The target was a DinB family protein from Dehalococcoidia bacterium.

Target sequence: MDIQKLAQELQTAQQEVVVSLAGASERELHTAPEPGEWTASEVAAHVIEMQAMWMEKIANAGQEPDLARSHSEIERRTESVDAHSGDNLDTITRRLAGSCGRTVEILQGMSSSDLDRPVTYGHTAASGTALEAARSLVISHLSEHAQQITETRRAAGGG

Starting binder sequence: MPLTPEERRELEERLARLEDFIELIIAAAARRGISPEDAMKRIQRIIEDRDALEEIQRIRTRLAR

Predicted complex (target, then binder):
Amino acid sequence: MDIQKLAQELQTAQQEVVVSLAGASERELHTAPEPGEWTASEVAAHVIEMQAMWMEKIANAGQEPDLARSHSEIERRTESVDAHSGDNLDTITRRLAGSCGRTVEILQGMSSSDLDRPVTYGHTAASGTALEAARSLVISHLSEHAQQITETRRAAGGG
Amino acid sequence: MPLTPEERRELEERLARLEDFIELIIAAAARRGISPEDAMKRIQRIIEDRDALEEIQRIRTRLAR
Repeated sequence: MDIQKLAQELQTAQQEVVVSLAGASERELHTAPEPGEWTASEVAAHVIEMQAMWMEKIANAGQEPDLARSHSEIERRTESVDAHSGDNLDTITRRLAGSCGRTVEILQGMSSSDLDRPVTYGHTAASGTALEAARSLVISHLSEHAQQITETRRAAGGG
Repeated sequence: MPLTPEERRELEERLARLEDFIELIIAAAARRGISPEDAMKRIQRIIEDRDALEEIQRIRTRLAR
């Protein structure tokens, strides 16, 4: 079943993010690896905002097949990172669990036919299926950020 | 293959939307005190933003005949 398999892929990627944050000190969470780069806490804030947002858009593809962020969604993304840049590990962990649960809930409310719906995603005007969008914009995106968090913490710890 | 007038117009419209998207990101960052240089570093880390920037370059190349 495509939904069950996709939910397993999603939860695997979510666990990668959870593991990437485990045991992080305050310095590891709040030290940028280079000037202007996100800190680990900022990457976490982005992940928390983006995964549910993208899954909601994907689930709504029957009504709105263009998944591009609106102007207000760009502002909300930026606000979310800024507002949560100072969060400690306990706060990040609680918020991430909520976001992961919400994202799984949205996916599990979809049908297999929902995953076959055509979409265009992002401003690139690339086209595909809702399934391909979930794998790219959410699942692969989570895995990339989990690696980014690991690398960012390592840079801070090495310092 | 040379672009038809219709293909060129479509690429120009798509390019304008992509440029507007990047400009909105930079403006949102600026309202929070983030320089365009630093905003660009963050764009490179966000999949949808990076893809938009790469598509801008691809379209500009096709239009530069």

All structures and outcomes described here were computed, and none rests on a measurement of binding.

## Design 1: A28E

The mutation A28E was predicted to diminish binding sharply relative to the starting design. In the binder's first helix, A28 had only grazed the target's I74, E75 and T78. With glutamate there, the binder could not be placed with confidence. The longer side chain may have been hard to accommodate so close to the target helix.

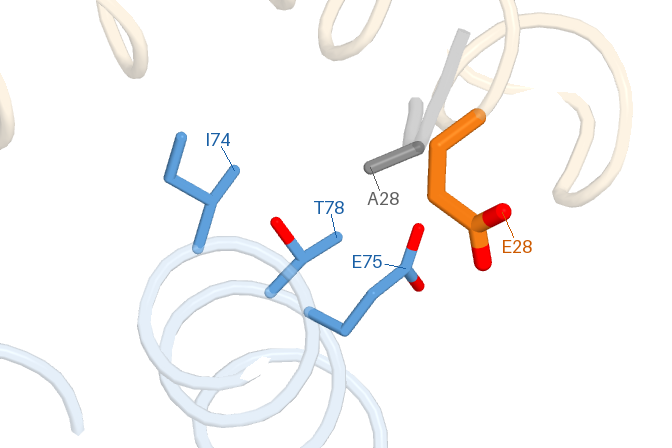
A28E overlaid on the earlier pose near target I74, E75 and T78, with the old side chain gray, the new one orange and target residues blue. Each close-up shows one of several predicted models, with close polar atoms joined by dashes; the discussion ignores those that don't recur across predictions.

## Design 2: E48Q

Computed binding fell steeply with E48Q. E48, in the binder's third helix, had rested against target W54 and formed salt bridges with R69 and R77. Glutamine has nearly the same shape but no charge, and the variant had no reliable binding mode, suggesting that the charge helped to anchor the binder.

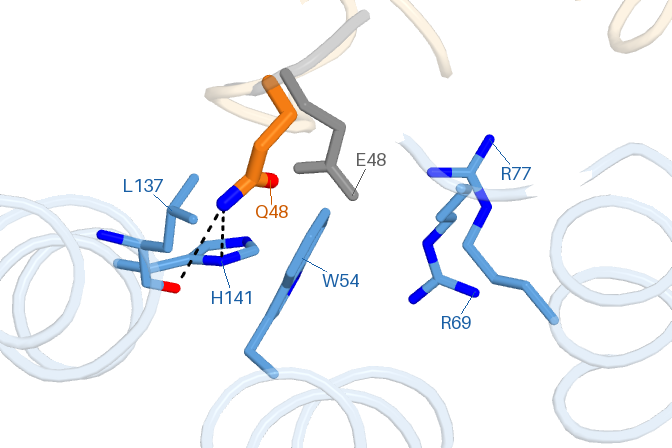
E48Q with target W54, R69, R77, L137 and H141.

## Design 3: R50P

R50P came out far behind the starting design in the prediction. R50, also in the third helix, had formed a salt bridge with target E144. Proline cannot make that pairing and can distort a helix, and either effect might explain why no dependable complex emerged.

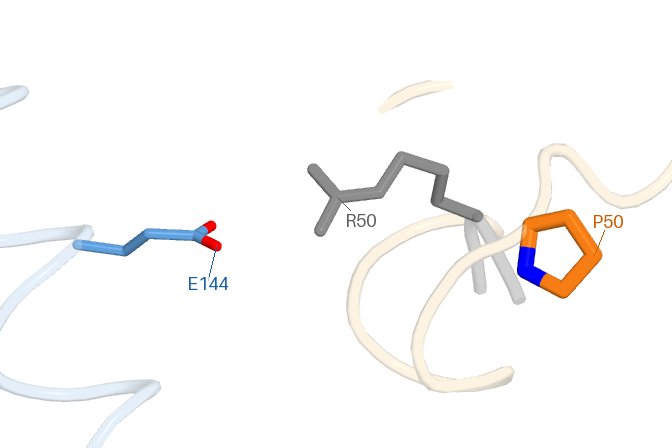
R50P superimposed on the earlier pose beside target E144.

## Design 4: I46L

With I46L, computed binding went down. From the loop between the binder's second and third helices, I46 had packed against target W38, H46 and R77. Leucine kept W38 and H46 but lost R77, while binder K41 stopped packing against target G36. Since these side chains are isomers, the site appeared sensitive to shape as well as hydrophobicity.

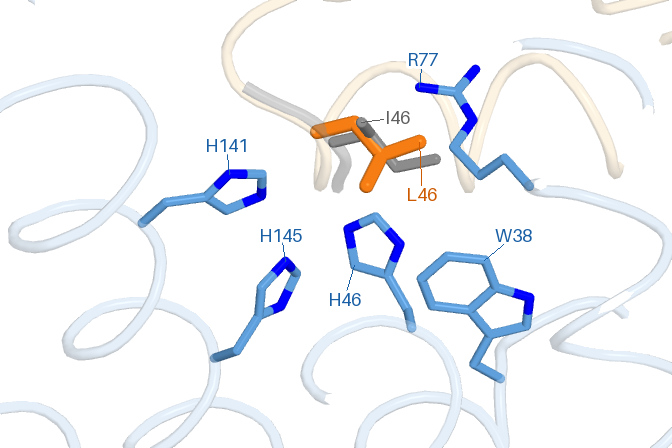
I46L among target W38, H46, R77, H141 and H145.

## Design 5: E48I

E48I was predicted to diminish binding. Isoleucine retained the contact with target W54 and reached Y121 and L137, but gave up the salt bridges to R69 and R77. Binder R32 also lost its packing against target E79, as did binder I46 against R77. The new hydrophobic contacts may explain why isoleucine fared less badly than glutamine, although neither neutral residue matched glutamate.

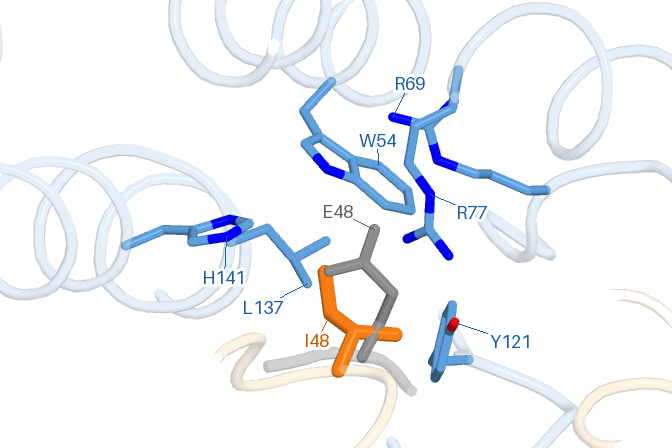
E48I with target W54, R69, R77, Y121, L137 and H141.

## Design 6: I47P

I47P came out ahead of the starting design in the prediction and became the best design so far. Isoleucine had packed against target H141 and E144, whereas proline kept only H141, so the contacts did not explain the gain. Position 47 begins the third helix, where proline is often well tolerated, and its ring may have steadied the backbone between I46 and E48.

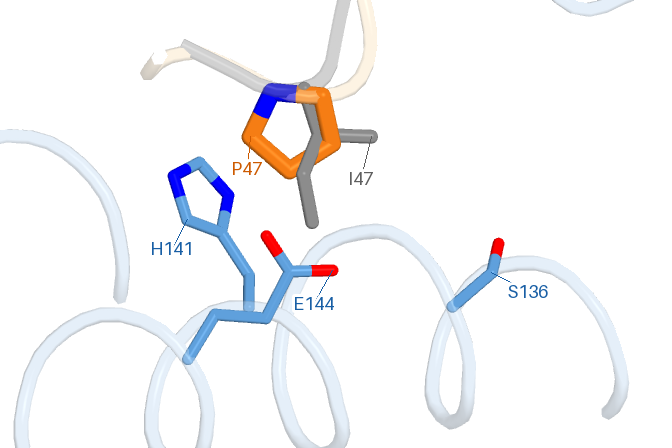
I47P near target S136, H141 and E144.

## Design 7: R14L

Added to the I47P design, R14L was predicted to boost binding and was carried forward. Both arginine and leucine packed against target A125 from the binder's first helix. A nonpolar side chain may have suited that alanine better, and leucine is a good helix former, but the unchanged contact left the cause uncertain.

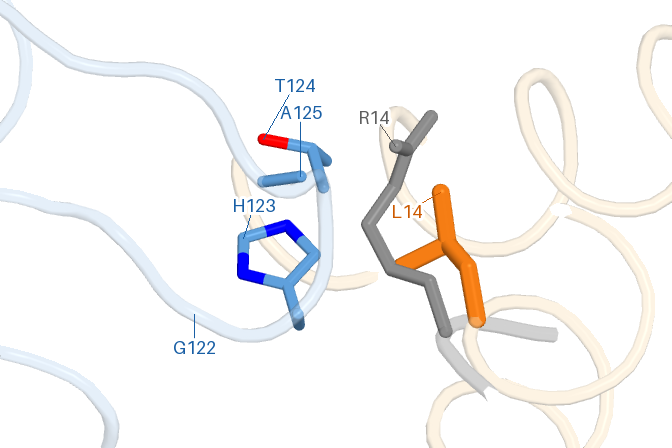
R14L beside target G122, H123, T124 and A125.

## Design 8: I25A+A29H

Computed binding went up with I25A+A29H, and both first-helix mutations joined I47P and R14L in the best design so far. Position 25 only brushed target I74 and R77, before and after the change. H29 packed against target T78, which alanine had scarcely reached, and binder K41 gained a contact with target E37. Fuller packing on T78 was a plausible benefit, but neither mutation was tested alone, so the credit belonged to the pair.

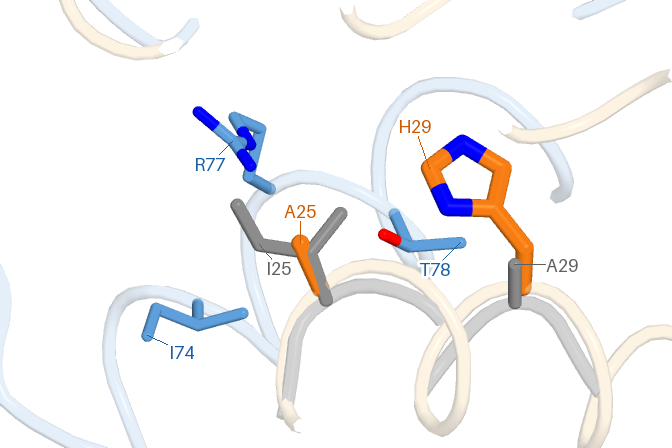
I25A+A29H facing target I74, R77 and T78.

## Design 9: D49Y+D51N

In the prediction, D49Y+D51N finished far behind the best design so far. In the third helix, D49 had formed a salt bridge with target R77, whereas tyrosine packed against and hydrogen-bonded to H123. D51 had lightly touched target T124, and asparagine found no consistent partner. The binder shifted, separating its L18, F21 and A28 from target H123, I74 and E75, respectively. Losing the salt bridge may have caused this movement, although the mutations' effects could not be separated.

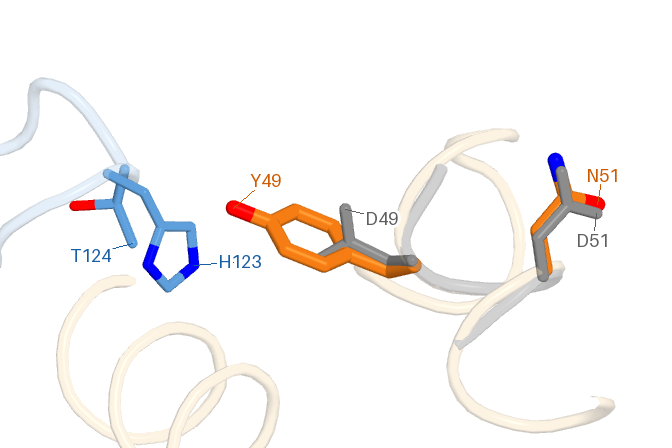
D49Y+D51N near target H123 and T124, with the old binder superimposed on the new pose.

## Design 10: A28K

A28K was predicted to diminish binding greatly. In the best design so far, A28 packed against target E75, so lysine might have offered a complementary charge, yet the variant could not be positioned reliably. With long side chains of either charge faring poorly, limited space seemed a likelier explanation than electrostatics.

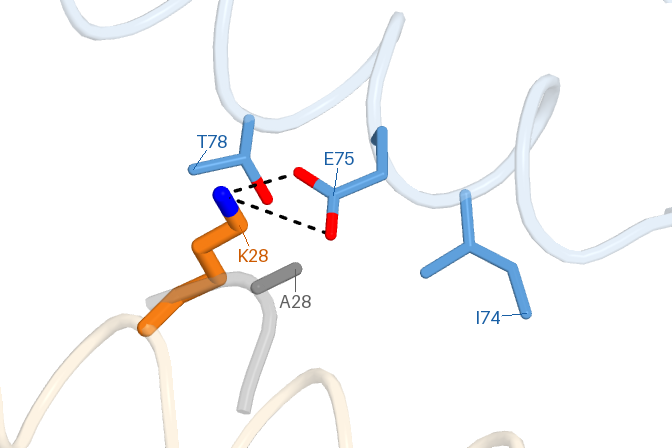
A28K near target I74, E75 and T78.

## Design 11: F21G+R42K

Computed binding dropped a long way with F21G+R42K. In the first helix, F21 had packed against target I74 and H123, while glycine retained only a faint contact with I74. In the second helix, R42 had packed against target W38 and hydrogen-bonded to the backbone of G36, while lysine merely skimmed E37. Binder K41 lost its packing on E37, and binder R45 switched its salt bridge from target E151 to E37. Removing either the aromatic ring or the guanidinium group could have been costly, and their shares remained unknown.

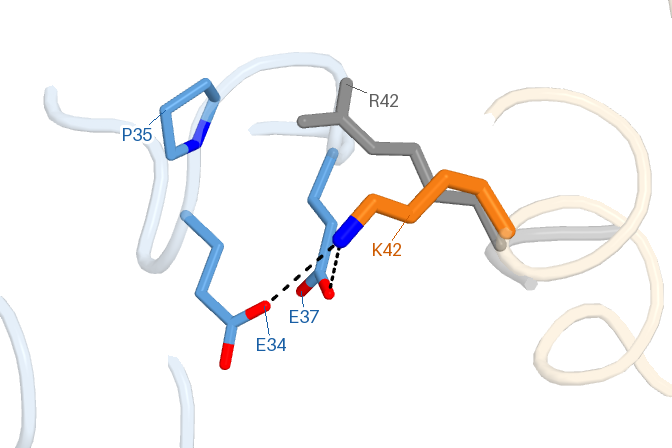
R42K near target E34, P35 and E37, with the old binder superimposed on the new pose.

## Design 12: E55I

E55I left computed binding about where it had been and was not retained. Glutamate and isoleucine both packed against target T124 from the third helix, which suggested that this contact did not depend on charge.

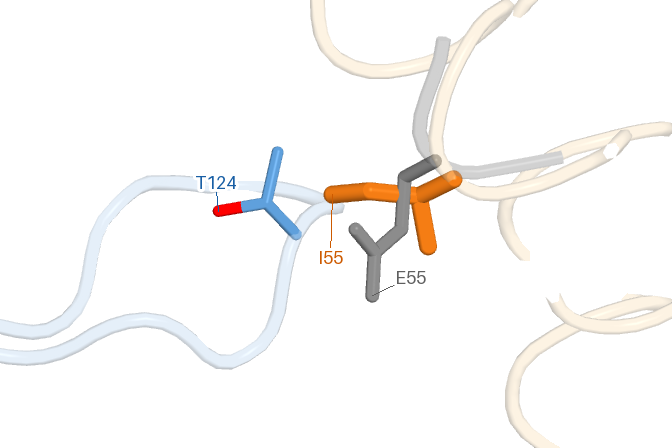
E55I beside target T124.

## Design 13: A28Q

A28Q came out behind the best design so far in the prediction. Glutamine extended alanine's packing on target E75 to I74 and T78, and binder R45 gained a salt bridge with target E37. Broader contact thus brought no advantage. Glutamine was less damaging than glutamate or lysine, so charge may have added to their penalty, but all were consistent with a preference for a small residue.

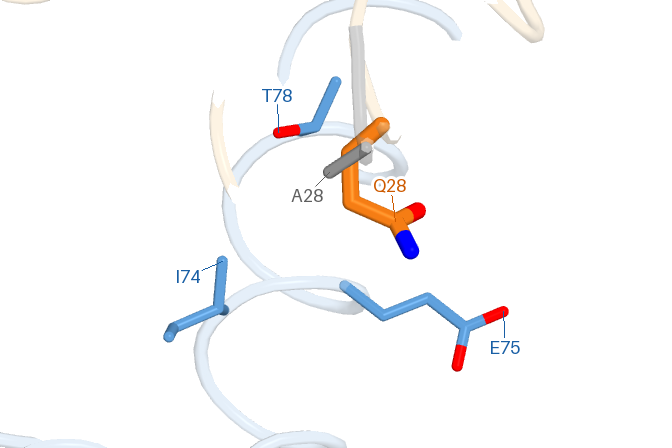
A28Q against target I74, E75 and T78.

## Design 14: L18M

The prediction placed L18M roughly level with the best design so far, and leucine was kept. Methionine reproduced leucine's packing from the first helix onto target H123 and T124, while binder L14 regained a contact with target A125 that had lapsed. The site appeared to accept either hydrophobic side chain.

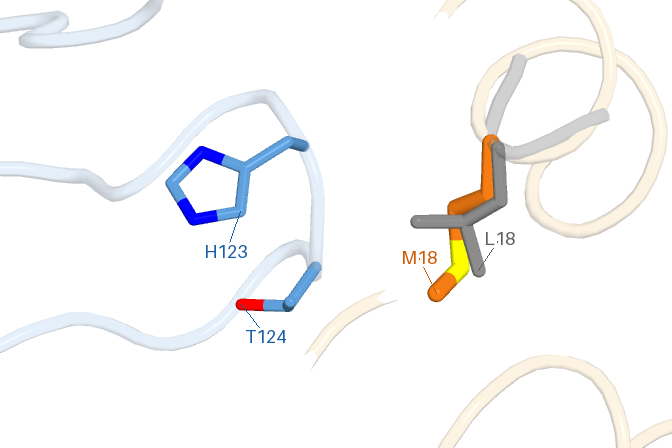
L18M against target H123 and T124.

## Design 15: L24D

L24D made little difference to computed binding and was not carried forward. L24, in the first helix, had packed against target H71 and I74, which aspartate hardly reached. Binder A28 gained packing on target T78, and binder R45 a salt bridge with target E37. Either these compensated, or the leucine had contributed little.

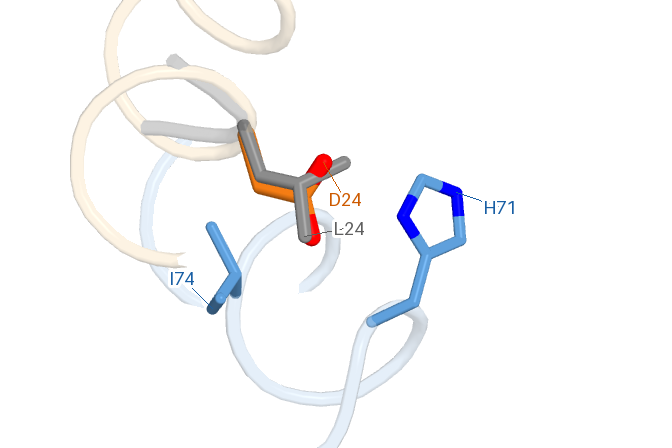
L24D near target H71 and I74.

## Design 16: D49G

With D49G, computed binding went down sharply. Glycine removed the carboxylate that had paired with target R77, and no trustworthy arrangement of the complex was found. Together with D49Y+D51N, this pointed to the importance of that salt bridge, although glycine may also have loosened the third helix.

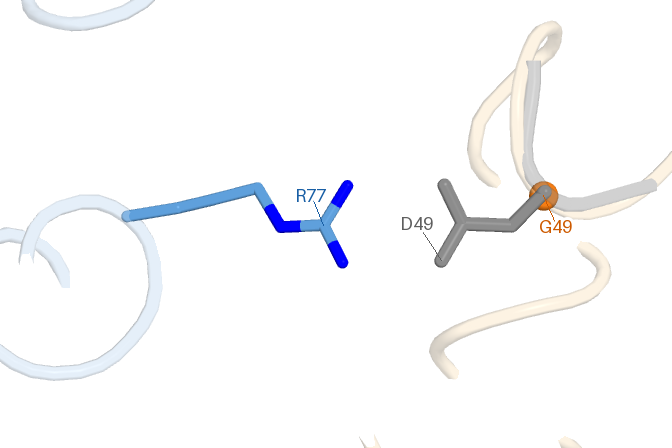
D49G overlaid on the earlier pose beside target R77.

## Design 17: R17N+I46K

R17N+I46K was predicted to diminish binding severely, and the binder's placement became uncertain. R17, in the first helix, had made only glancing contact with target A125, whereas I46 had been nestled against W38, H46 and R77. A positive charge near R77 in place of a branched hydrophobic group was the likelier cause, given the site's sensitivity even to leucine, but a contribution from R17N could not be excluded.

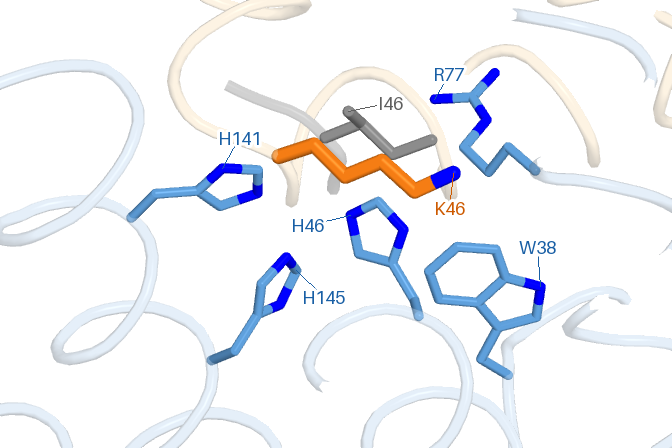
I46K among target W38, H46, R77, H141 and H145.

## The final design and the target's preferences

The best design overall was design 8, carrying R14L+I25A+A29H+I47P. It came out far ahead of the starting design in the prediction, with a confidently modelled interface.

Final binder sequence: MPLTPEERRELEELLARLEDFIELAIAAHARRGISPEDAMKRIQRIPEDRDALEEIQRIRTRLAR

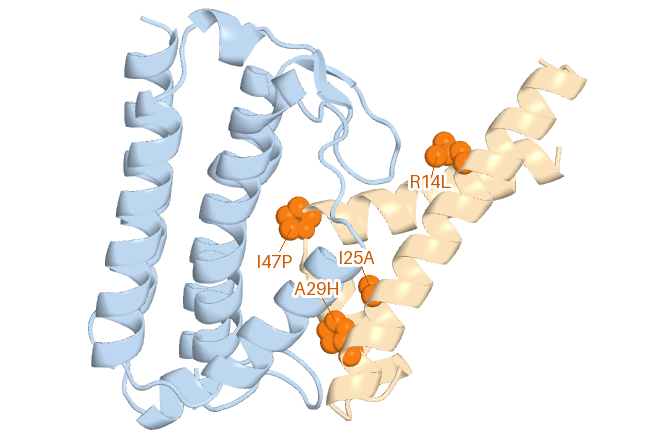
The final complex, with the target pale blue, the binder pale orange and the side chains that differ from the start shown as orange spheres.

The predictions favored a precise arrangement at binder positions 46 to 50. This comprised isoleucine at 46 against target W38, H46 and R77, proline at 47 against H141, acidic residues at 48 and 49 paired with R77, and arginine at 50 paired with E144. The last was tested only against proline, so the need for its charge remained an inference.

Along the binder's first helix, they favored leucine at 14, alanine at 28 facing target E75, and A25 together with H29 near I74 and T78. Binder F21, against target I74 and H123, and R42, against G36 and W38, were supported only jointly. Binder R31 and R32 paired with the target's acidic E75, E79 and D82, and binder D38, K41 and R45 added contacts around G36 and E151, but none of these was mutated. Positions 18, 24 and 55 tolerated the substitutions tried.

The changes to avoid, according to the predictions, were long side chains at 28, departures from isoleucine at 46, proline at 50, and loss of the negative charges that faced the target's R77.